Designing a minibinder against an extradiol dioxygenase

The target is an extradiol dioxygenase from Gammaproteobacteria: MAICRVDTVSIPVSDQNQALQFYRDVLGFELIRDHAESQQTRWVQLVPKGAETTISLVKPFAGMEAGGIQGLVVQTYDIQSTHQELTGRGVALSEIITMMEGRFATFNDPDGNGWVLIESTGSMLA

The starting binder, our first parent, is: PETLRELAREAYRRAMAELERRRRRGLRVDARVFIHYFLKYLPPETSKRHTLVEIFDELGKVVAE

Predicted complex (target, then binder):
């Protein structure tokens, strides 16, 4: 198979500075690129620490609305700790939902893009 | 018009039925599968009137019943 990974997911935002503050400073994603090629084109790209698939914070282009994506999924190894930390930083998360199938919660970014946070059941250590 | 709780309860009921069907077929069932069916069975207009947080907070109440 020639495709090796998802490189980036475009997240439509109304204000790239506001979104950068949220994703980098509140969520703790690592900023990879913040580069303006022109007044109309700015590349803002982030990744969860240690991950390969990035997100790109984009001004909406044709067919997009800022805040229009729902159900983006991320994982944590410790949802209780992550939920507490993000709540303490001002993120409006849902309560942690605990089911036999696993634990999860949701949050929205400043524009309303919706994320699902799922607790990983994988090994935390080798 | 149905409340968000009533919509979440119906979507939850339908999602759990799908999970049970998958289990009987020996297929994988985890949180991602549940979330997929729960969101699938919410009426499409729900996300226009409610945030994902509001929807999942109601789900949490339904699950706790």
């Amino acid at each position: 198979m020639a495709i090796c990974r998802v490189d980036t997911v475009s997240i439509p935002v109304s204000d790239q500075n506001q979104a950068l503050q949220f994703y980098r400073d509140v969520l703790g994603f690592e900023l990879i690129r913040d580069h303006a090629e022109s007044q109309q084109t700015r590349w803002v790209q982030l990744v969860p620490k240690g991950a390969e698939t990035t997100i790109s914070l984009v001004k909406p282009f044709a067919g997009m609305e800022a805040g229009g994506i729902q159900g983006l999924v991320v994982q944590t190894y410790d949802i209780q700790s992550t939920h507490q930390e993000l709540t303490g930083r001002g993120v409006a998360l849902s309560e942690i939902i605990t089911m036999m199938e696993g634990r999860f919660a949701t949050f929205n970014d400043p524009d309303g893009n919706g994320w699902v946070l799922i607790e990983s059941t994988g090994s935390m250590l080798a | 018009p149905e409340t968000l709780r009533e919509l979440a309860r119906e979507a939850y009921r339908r999602a759990m039925a799908e999970l049970e069907r998958r289990r009987r077929r020996g297929l994988r069932v985890d949180a991602r599968v549940f979330i997929h069916y729960f969101l699938k069975y919410l009426p499409p207009e729900t996300s226009k009137r409610h945030t994902l947080v509001e929807i999942f907070d109601e789900l949490g109440k339904v699950v706790a019943e």

All structures and effects on binding here are computed predictions, not measurements.

Would we expect the R23K, A31K, F56Y variant to bind less well than the parent? Yes, far weaker binding is predicted, with no reliable placement on the target. In the parent, Arg23 forms a salt bridge with target Glu101, Ala31 hydrogen-bonds to that residue's backbone, and Phe56 rests on target Ile97, Phe104 and Thr106. A long lysine may crowd position 31, but any of the replacements could be responsible.

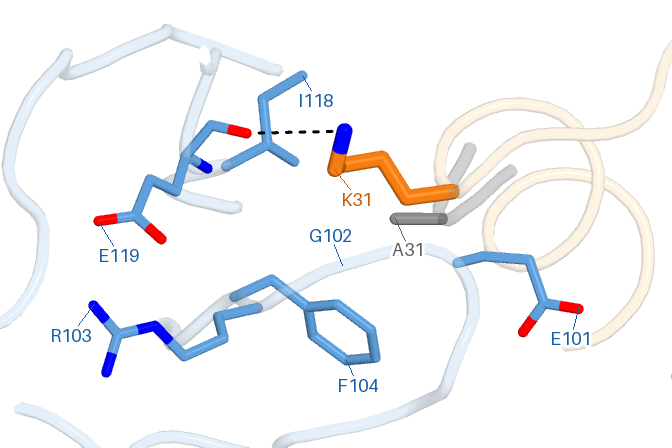
A31K near target Glu101 and Phe104, with the old side chain gray, the new one orange and the target's residues blue. In every panel, a dashed line is a polar contact in that particular model; the description keeps to bonds found in a majority of the models.

What is the expected outcome of D30K with I35F? Predicted binding is much impaired, and the complex becomes uncertain. The parent's loop residue Asp30 only grazes target Glu101, while Ile35 in helix 2 sits against target Phe104 and Ile118, where an aromatic ring may not fit.

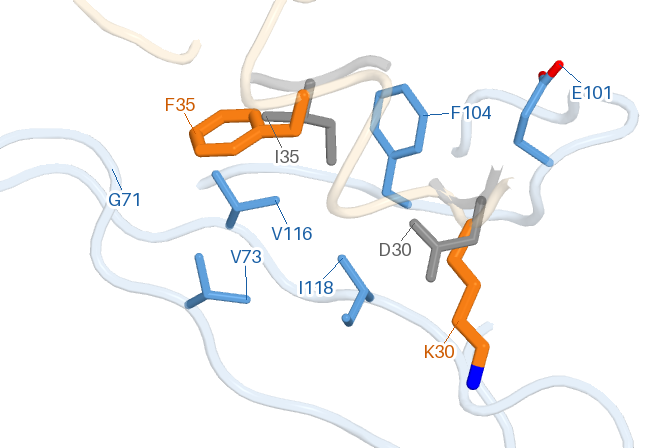
I35F and D30K with target Glu101, Phe104, Val116 and Ile118.

Is the F34Q, D57E variant modelled as a stronger or weaker binder? Much weaker, by prediction. Gln34 keeps contact with target Met99 and hydrogen-bonds to the Glu101 backbone, but gives up Phe34's packing against target Phe104. Glu57 loses Asp57's hydrogen bond to the target's Glu95 backbone. The new polar contact apparently cannot offset these losses.

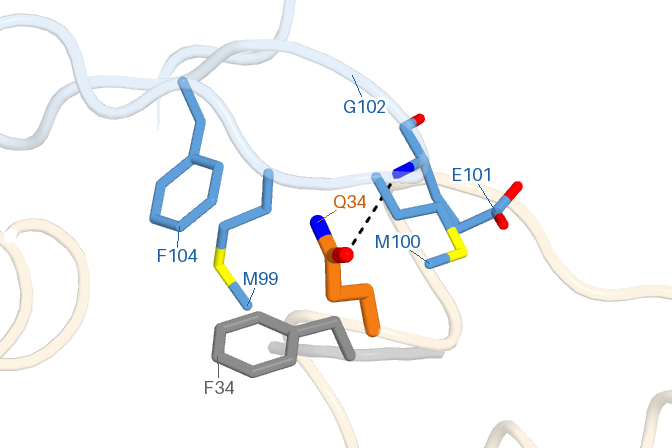
F34Q beside target Met99, Glu101 and Phe104.

Is L39M with G60A favourable or unfavourable for binding? It is predicted to be favourable, and this variant becomes the parent. Position 39 has no consistent target contact before or after. In helix 4, Gly60 hardly reaches target Ile97, whereas Ala60 meets both Glu95 and Ile97. Its methyl group plausibly fills a gap and steadies the helix, though it is not tested alone.

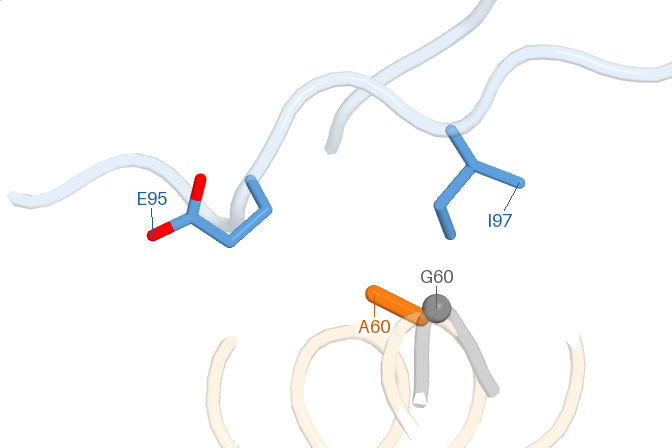
G60A beside target Glu95 and Ile97.

If the budget covers only improvements, does M16Y, D30Y, A60V qualify? It doesn't; predicted binding falls sharply, and no convincing complex emerges. The parent's Met16 lies on target Met99, its Asp30 skims Glu101, and its Ala60 touches Glu95 and Ile97. Valine suits a helix less well than alanine, but the tyrosines could matter as much.

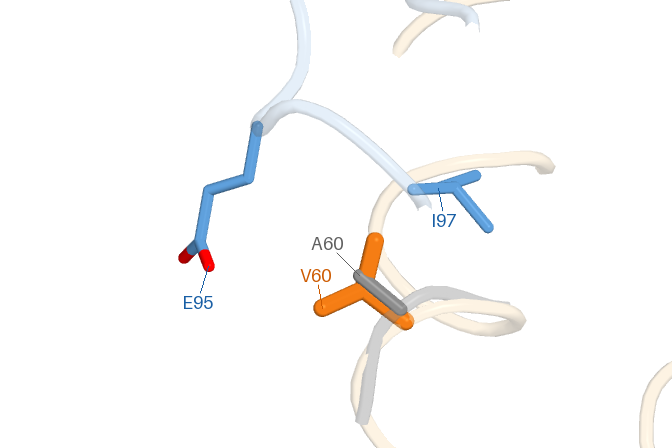
A60V beside target Glu95 and Ile97.

Is weaker binding predicted for F34Y with A60M? Yes, far weaker binding is expected, without a dependable position on the target. The parent's Phe34 lies against target Met99 and Phe104, a greasy spot that may not welcome a hydroxyl. Methionine in place of the binder's compact Ala60 could also contribute.

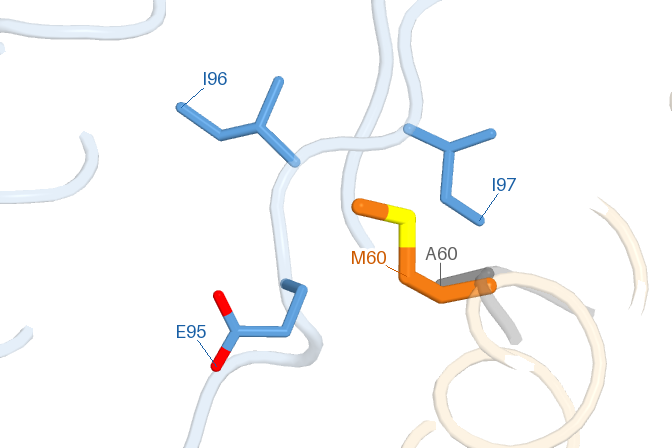
A60M near target Glu95, Ile96 and Ile97.

How is R28Y, A31L, L59A expected to compare with the parent? Modelled binding is much impaired. Binder position 28 stays peripheral. Leu31 touches more of the target but loses Ala31's backbone hydrogen bond to target Glu101. Ala59 gives up most of Leu59's contact with target Ile97 and Phe104. Added bulk at one site and a hollow at the other may both hurt.

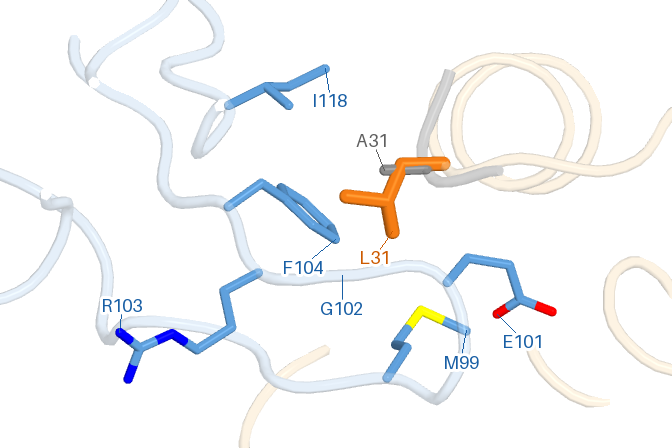
A31L among target Met99, Glu101, Phe104 and Ile118.

Is I35V, S47F, D57N expected to bind more strongly or more weakly? More strongly, as modelled, and all three replacements carry forward. Val35 stays on target Phe104 and trades Ile118 for Val116. Phe47 reaches target Gln70, where Ser47 had no lasting contact. Asn57 keeps the hydrogen bond to target Glu95's backbone while removing a negative charge beside that glutamate. The binder's Arg32 and Met39 also gain contacts, with target Ile118 and Gln70 respectively. Better packing and less repulsion may share the credit.

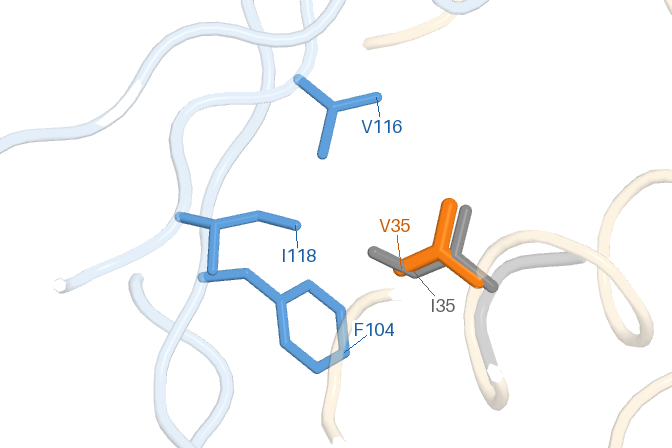
I35V beside target Phe104, Val116 and Ile118.

Does R32S with L52T help or hinder binding? It is predicted to hinder it. Ser32 largely lets go of target Ile118. Thr52 keeps Leu52's backbone hydrogen bonds and adds hydrogen bonds to target Gln70 and Asn108, but leaves Gly114 and Trp115. Leucine's nonpolar reach may be worth more than the extra polar contacts.

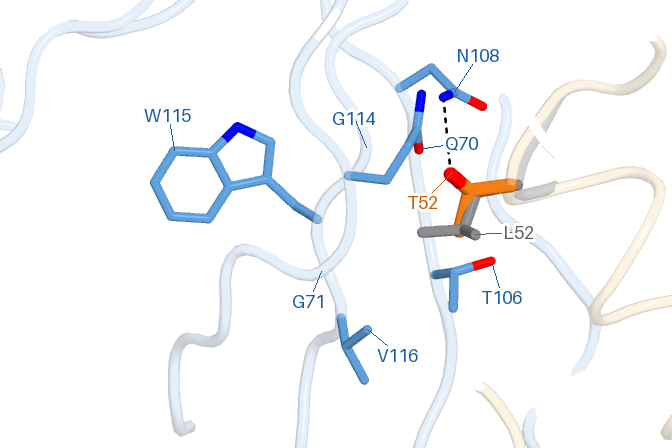
L52T among target Gln70, Asn108, Gly114 and Trp115.

Does Y12V, V35M, L52V earn a place on a budget reserved for gains? No, computed binding drops steeply and the binder's placement is unclear. The parent's Tyr12 only brushes target Met99, while its Val35 sits on target Phe104 and Val116, and its Leu52 on Thr106, Gly114 and Trp115. Reshaping both packed side chains may spoil the fit.

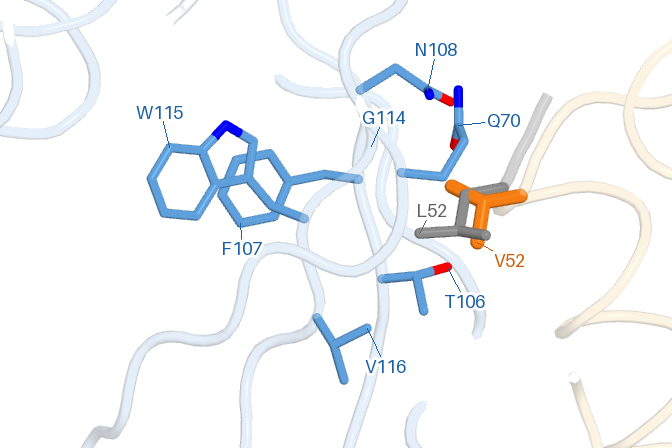
L52V near target Thr106, Gly114 and Trp115.

Would L19E, N57H, V63L be expected to bind less well? Yes, weaker binding is predicted. Glu19 puts a negative charge against target Glu101, where leucine was neutral. His57 hydrogen-bonds to target Glu95 but loses Asn57's backbone bond there and its contact with Ser94. Leu63 gains contact with target Met99 as the binder's Met16 loses it. Repulsion is one plausible cause.

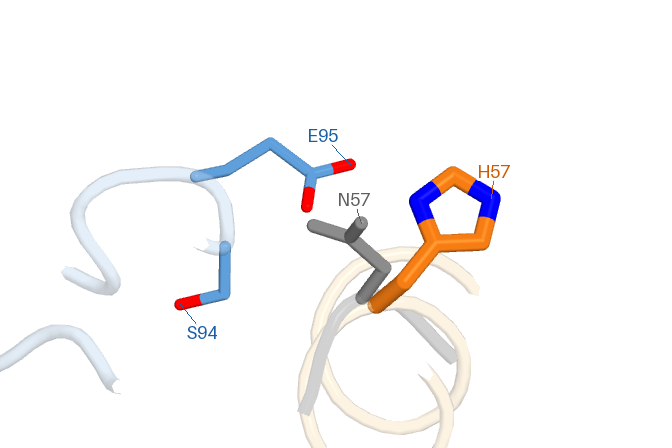
N57H beside target Ser94 and Glu95.

What is the forecast for L19Q with L59V? Binding is predicted to be greatly impaired. Gln19 retains little of Leu19's contact with target Glu101. The shorter Val59 still reaches target Ile97 but no longer Phe104, and the binder's Ala60 slips off Ile97. As with L59A, this suggests that leucine's length matters.

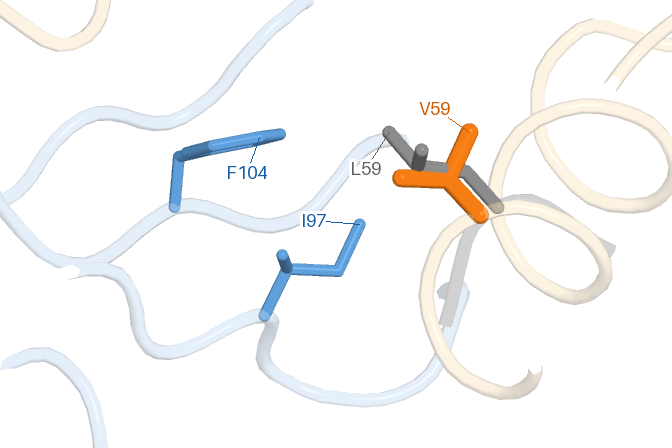
L59V beside target Ile97 and Phe104.

Is R32S, V33L, A64R modelled as stronger or weaker than the parent? Stronger, by prediction, so it becomes the new parent. Ala64 had no regular target contact, but Arg64 forms a salt bridge with target Glu95. Ser32 mostly withdraws from target Ile118, and binder position 33 stays off the interface. The charge pairing is the likeliest explanation, although it is not isolated. R32S also appeared in an unsuccessful variant, which casts more suspicion on its partner there, L52T.

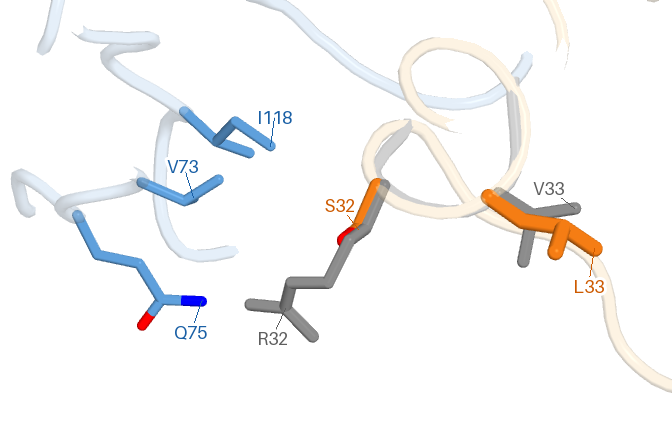
R32S and V33L near target Val73, Gln75 and Ile118.

Is F47M with F56W favourable or unfavourable? The prediction is strongly unfavourable. Met47 still touches target Gln70, and Trp56 adds target Ser94 and Ala105 to Phe56's contacts. However, neighbouring contacts rearrange, and the binder's Leu59 loses target Phe104. The larger ring may gain its contacts by displacing other side chains.

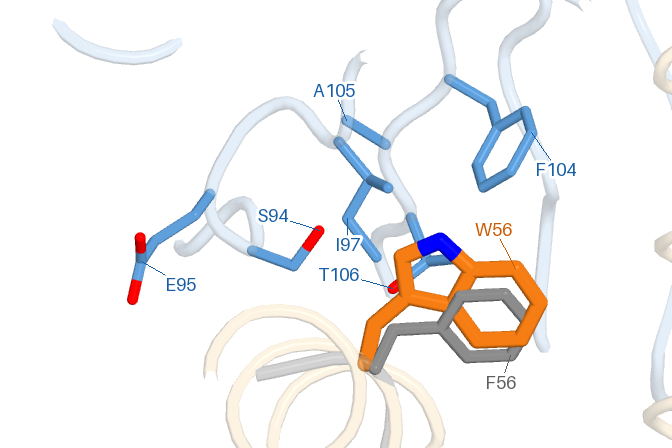
F56W among target Ser94, Ile97, Phe104 and Thr106.

With funds only for predicted improvements, would S32A, L52V, R64E make the cut? It wouldn't; expected binding goes down. Ala32, like serine, scarcely meets target Ile118. Val52 gains target Phe107 but loses Trp115 and the backbone hydrogen bond to Asn108, a bond the binder's Val53 also loses. Glu64 turns the salt bridge with target Glu95 into a meeting of like charges. Both disruptions probably contribute.

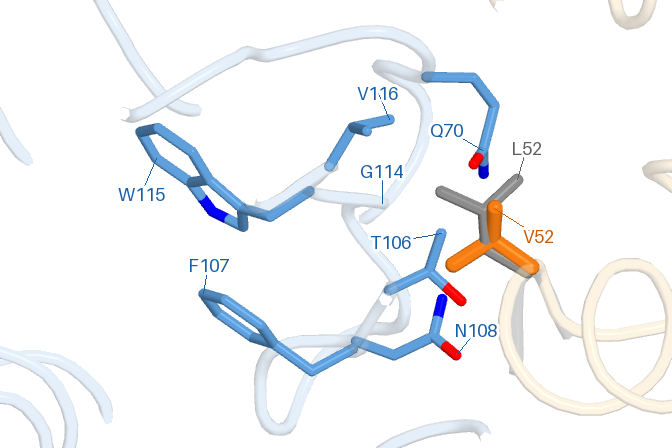
L52V among target Phe107, Asn108 and Trp115.

Should R28H, V53T, A60Q be expected to bind less well? Yes, it is predicted to bind more weakly. Binder position 28 remains off the interface. Thr53 exchanges Val53's packing on target Leu93 and Phe107 for hydrogen bonds to the backbones of Ala92 and Thr106. Gln60 keeps alanine's contacts, but the binder's Arg64 loses its salt bridge to target Glu95, perhaps because glutamine gets in the way.

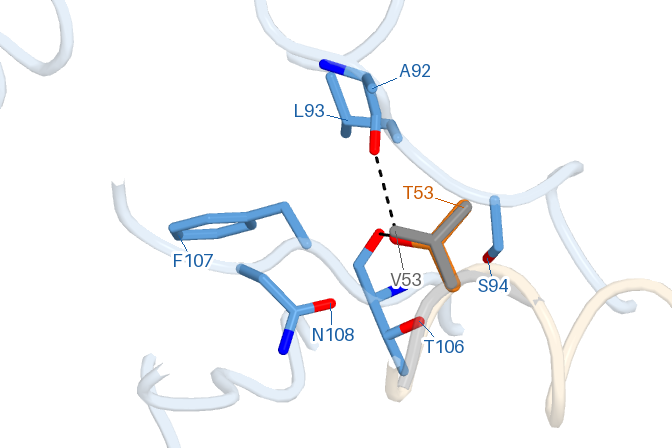
V53T among target Ala92, Leu93, Thr106 and Phe107.

What outcome is expected for N57I with A60Y? Computed binding is impaired. Ile57 stays against target Ser94 but cannot make asparagine's hydrogen bond to the Glu95 backbone. Tyr60 still touches target Glu95 and Ile97, yet the binder's Arg64 again loses its salt bridge. Bulk one helical turn from the arginine may interfere with it.

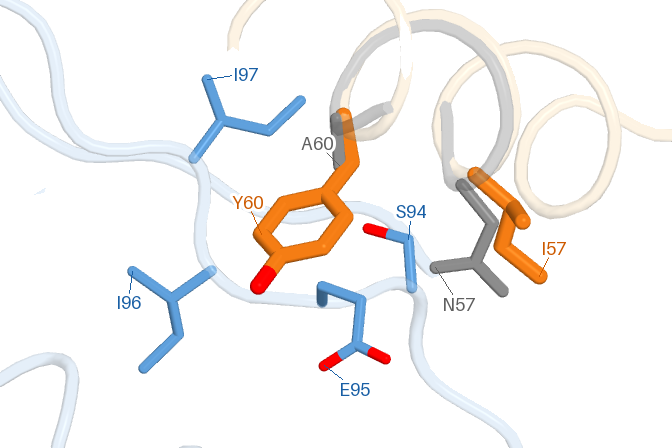
A60Y and N57I beside target Ser94, Glu95 and Ile97.

The best design carries R32S, V33L, I35V, L39M, S47F, D57N, G60A and A64R. It is predicted to bind far better than the start, with a confidently modelled interface.

Its sequence is: PETLRELAREAYRRAMAELERRRRRGLRVDASLFVHYFMKYLPPETFKRHTLVEIFNELAKVVRE

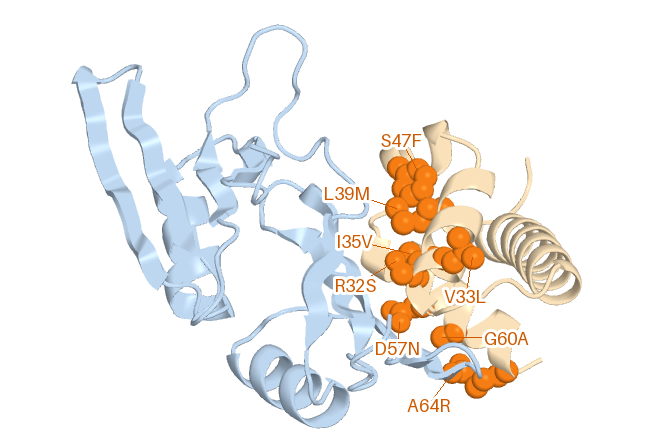
The whole final complex, with the target pale blue, the binder pale orange and side chains that differ from the start as orange spheres.

For this target, the predictions favor close nonpolar packing over its strand residues Ile97, Met99, Phe104 and Thr106, supplied by the binder's Met16, Phe34, Val35, Phe56 and Leu59. They favor leucine at binder position 52 and valine at 53, which combine packing with backbone hydrogen bonds to target Asn108. Around target Glu101, the preferred binder residues are a small Ala31, a neutral Leu19 and a positive Arg23. Around target Glu95, they are an uncharged, hydrogen-bonding Asn57, a compact Ala60 and a positive Arg64. The binder's Met39 and Phe47 extend the contact to target Gln70.

Because every variant combines replacements, these preferences are inferences. With that caution, the predictions argue against added bulk at binder positions 31, 35, 56 and 60, shorter side chains at 52 and 59, polar groups at 34, 52 and 53, and negative charges facing the target's Glu95 or Glu101.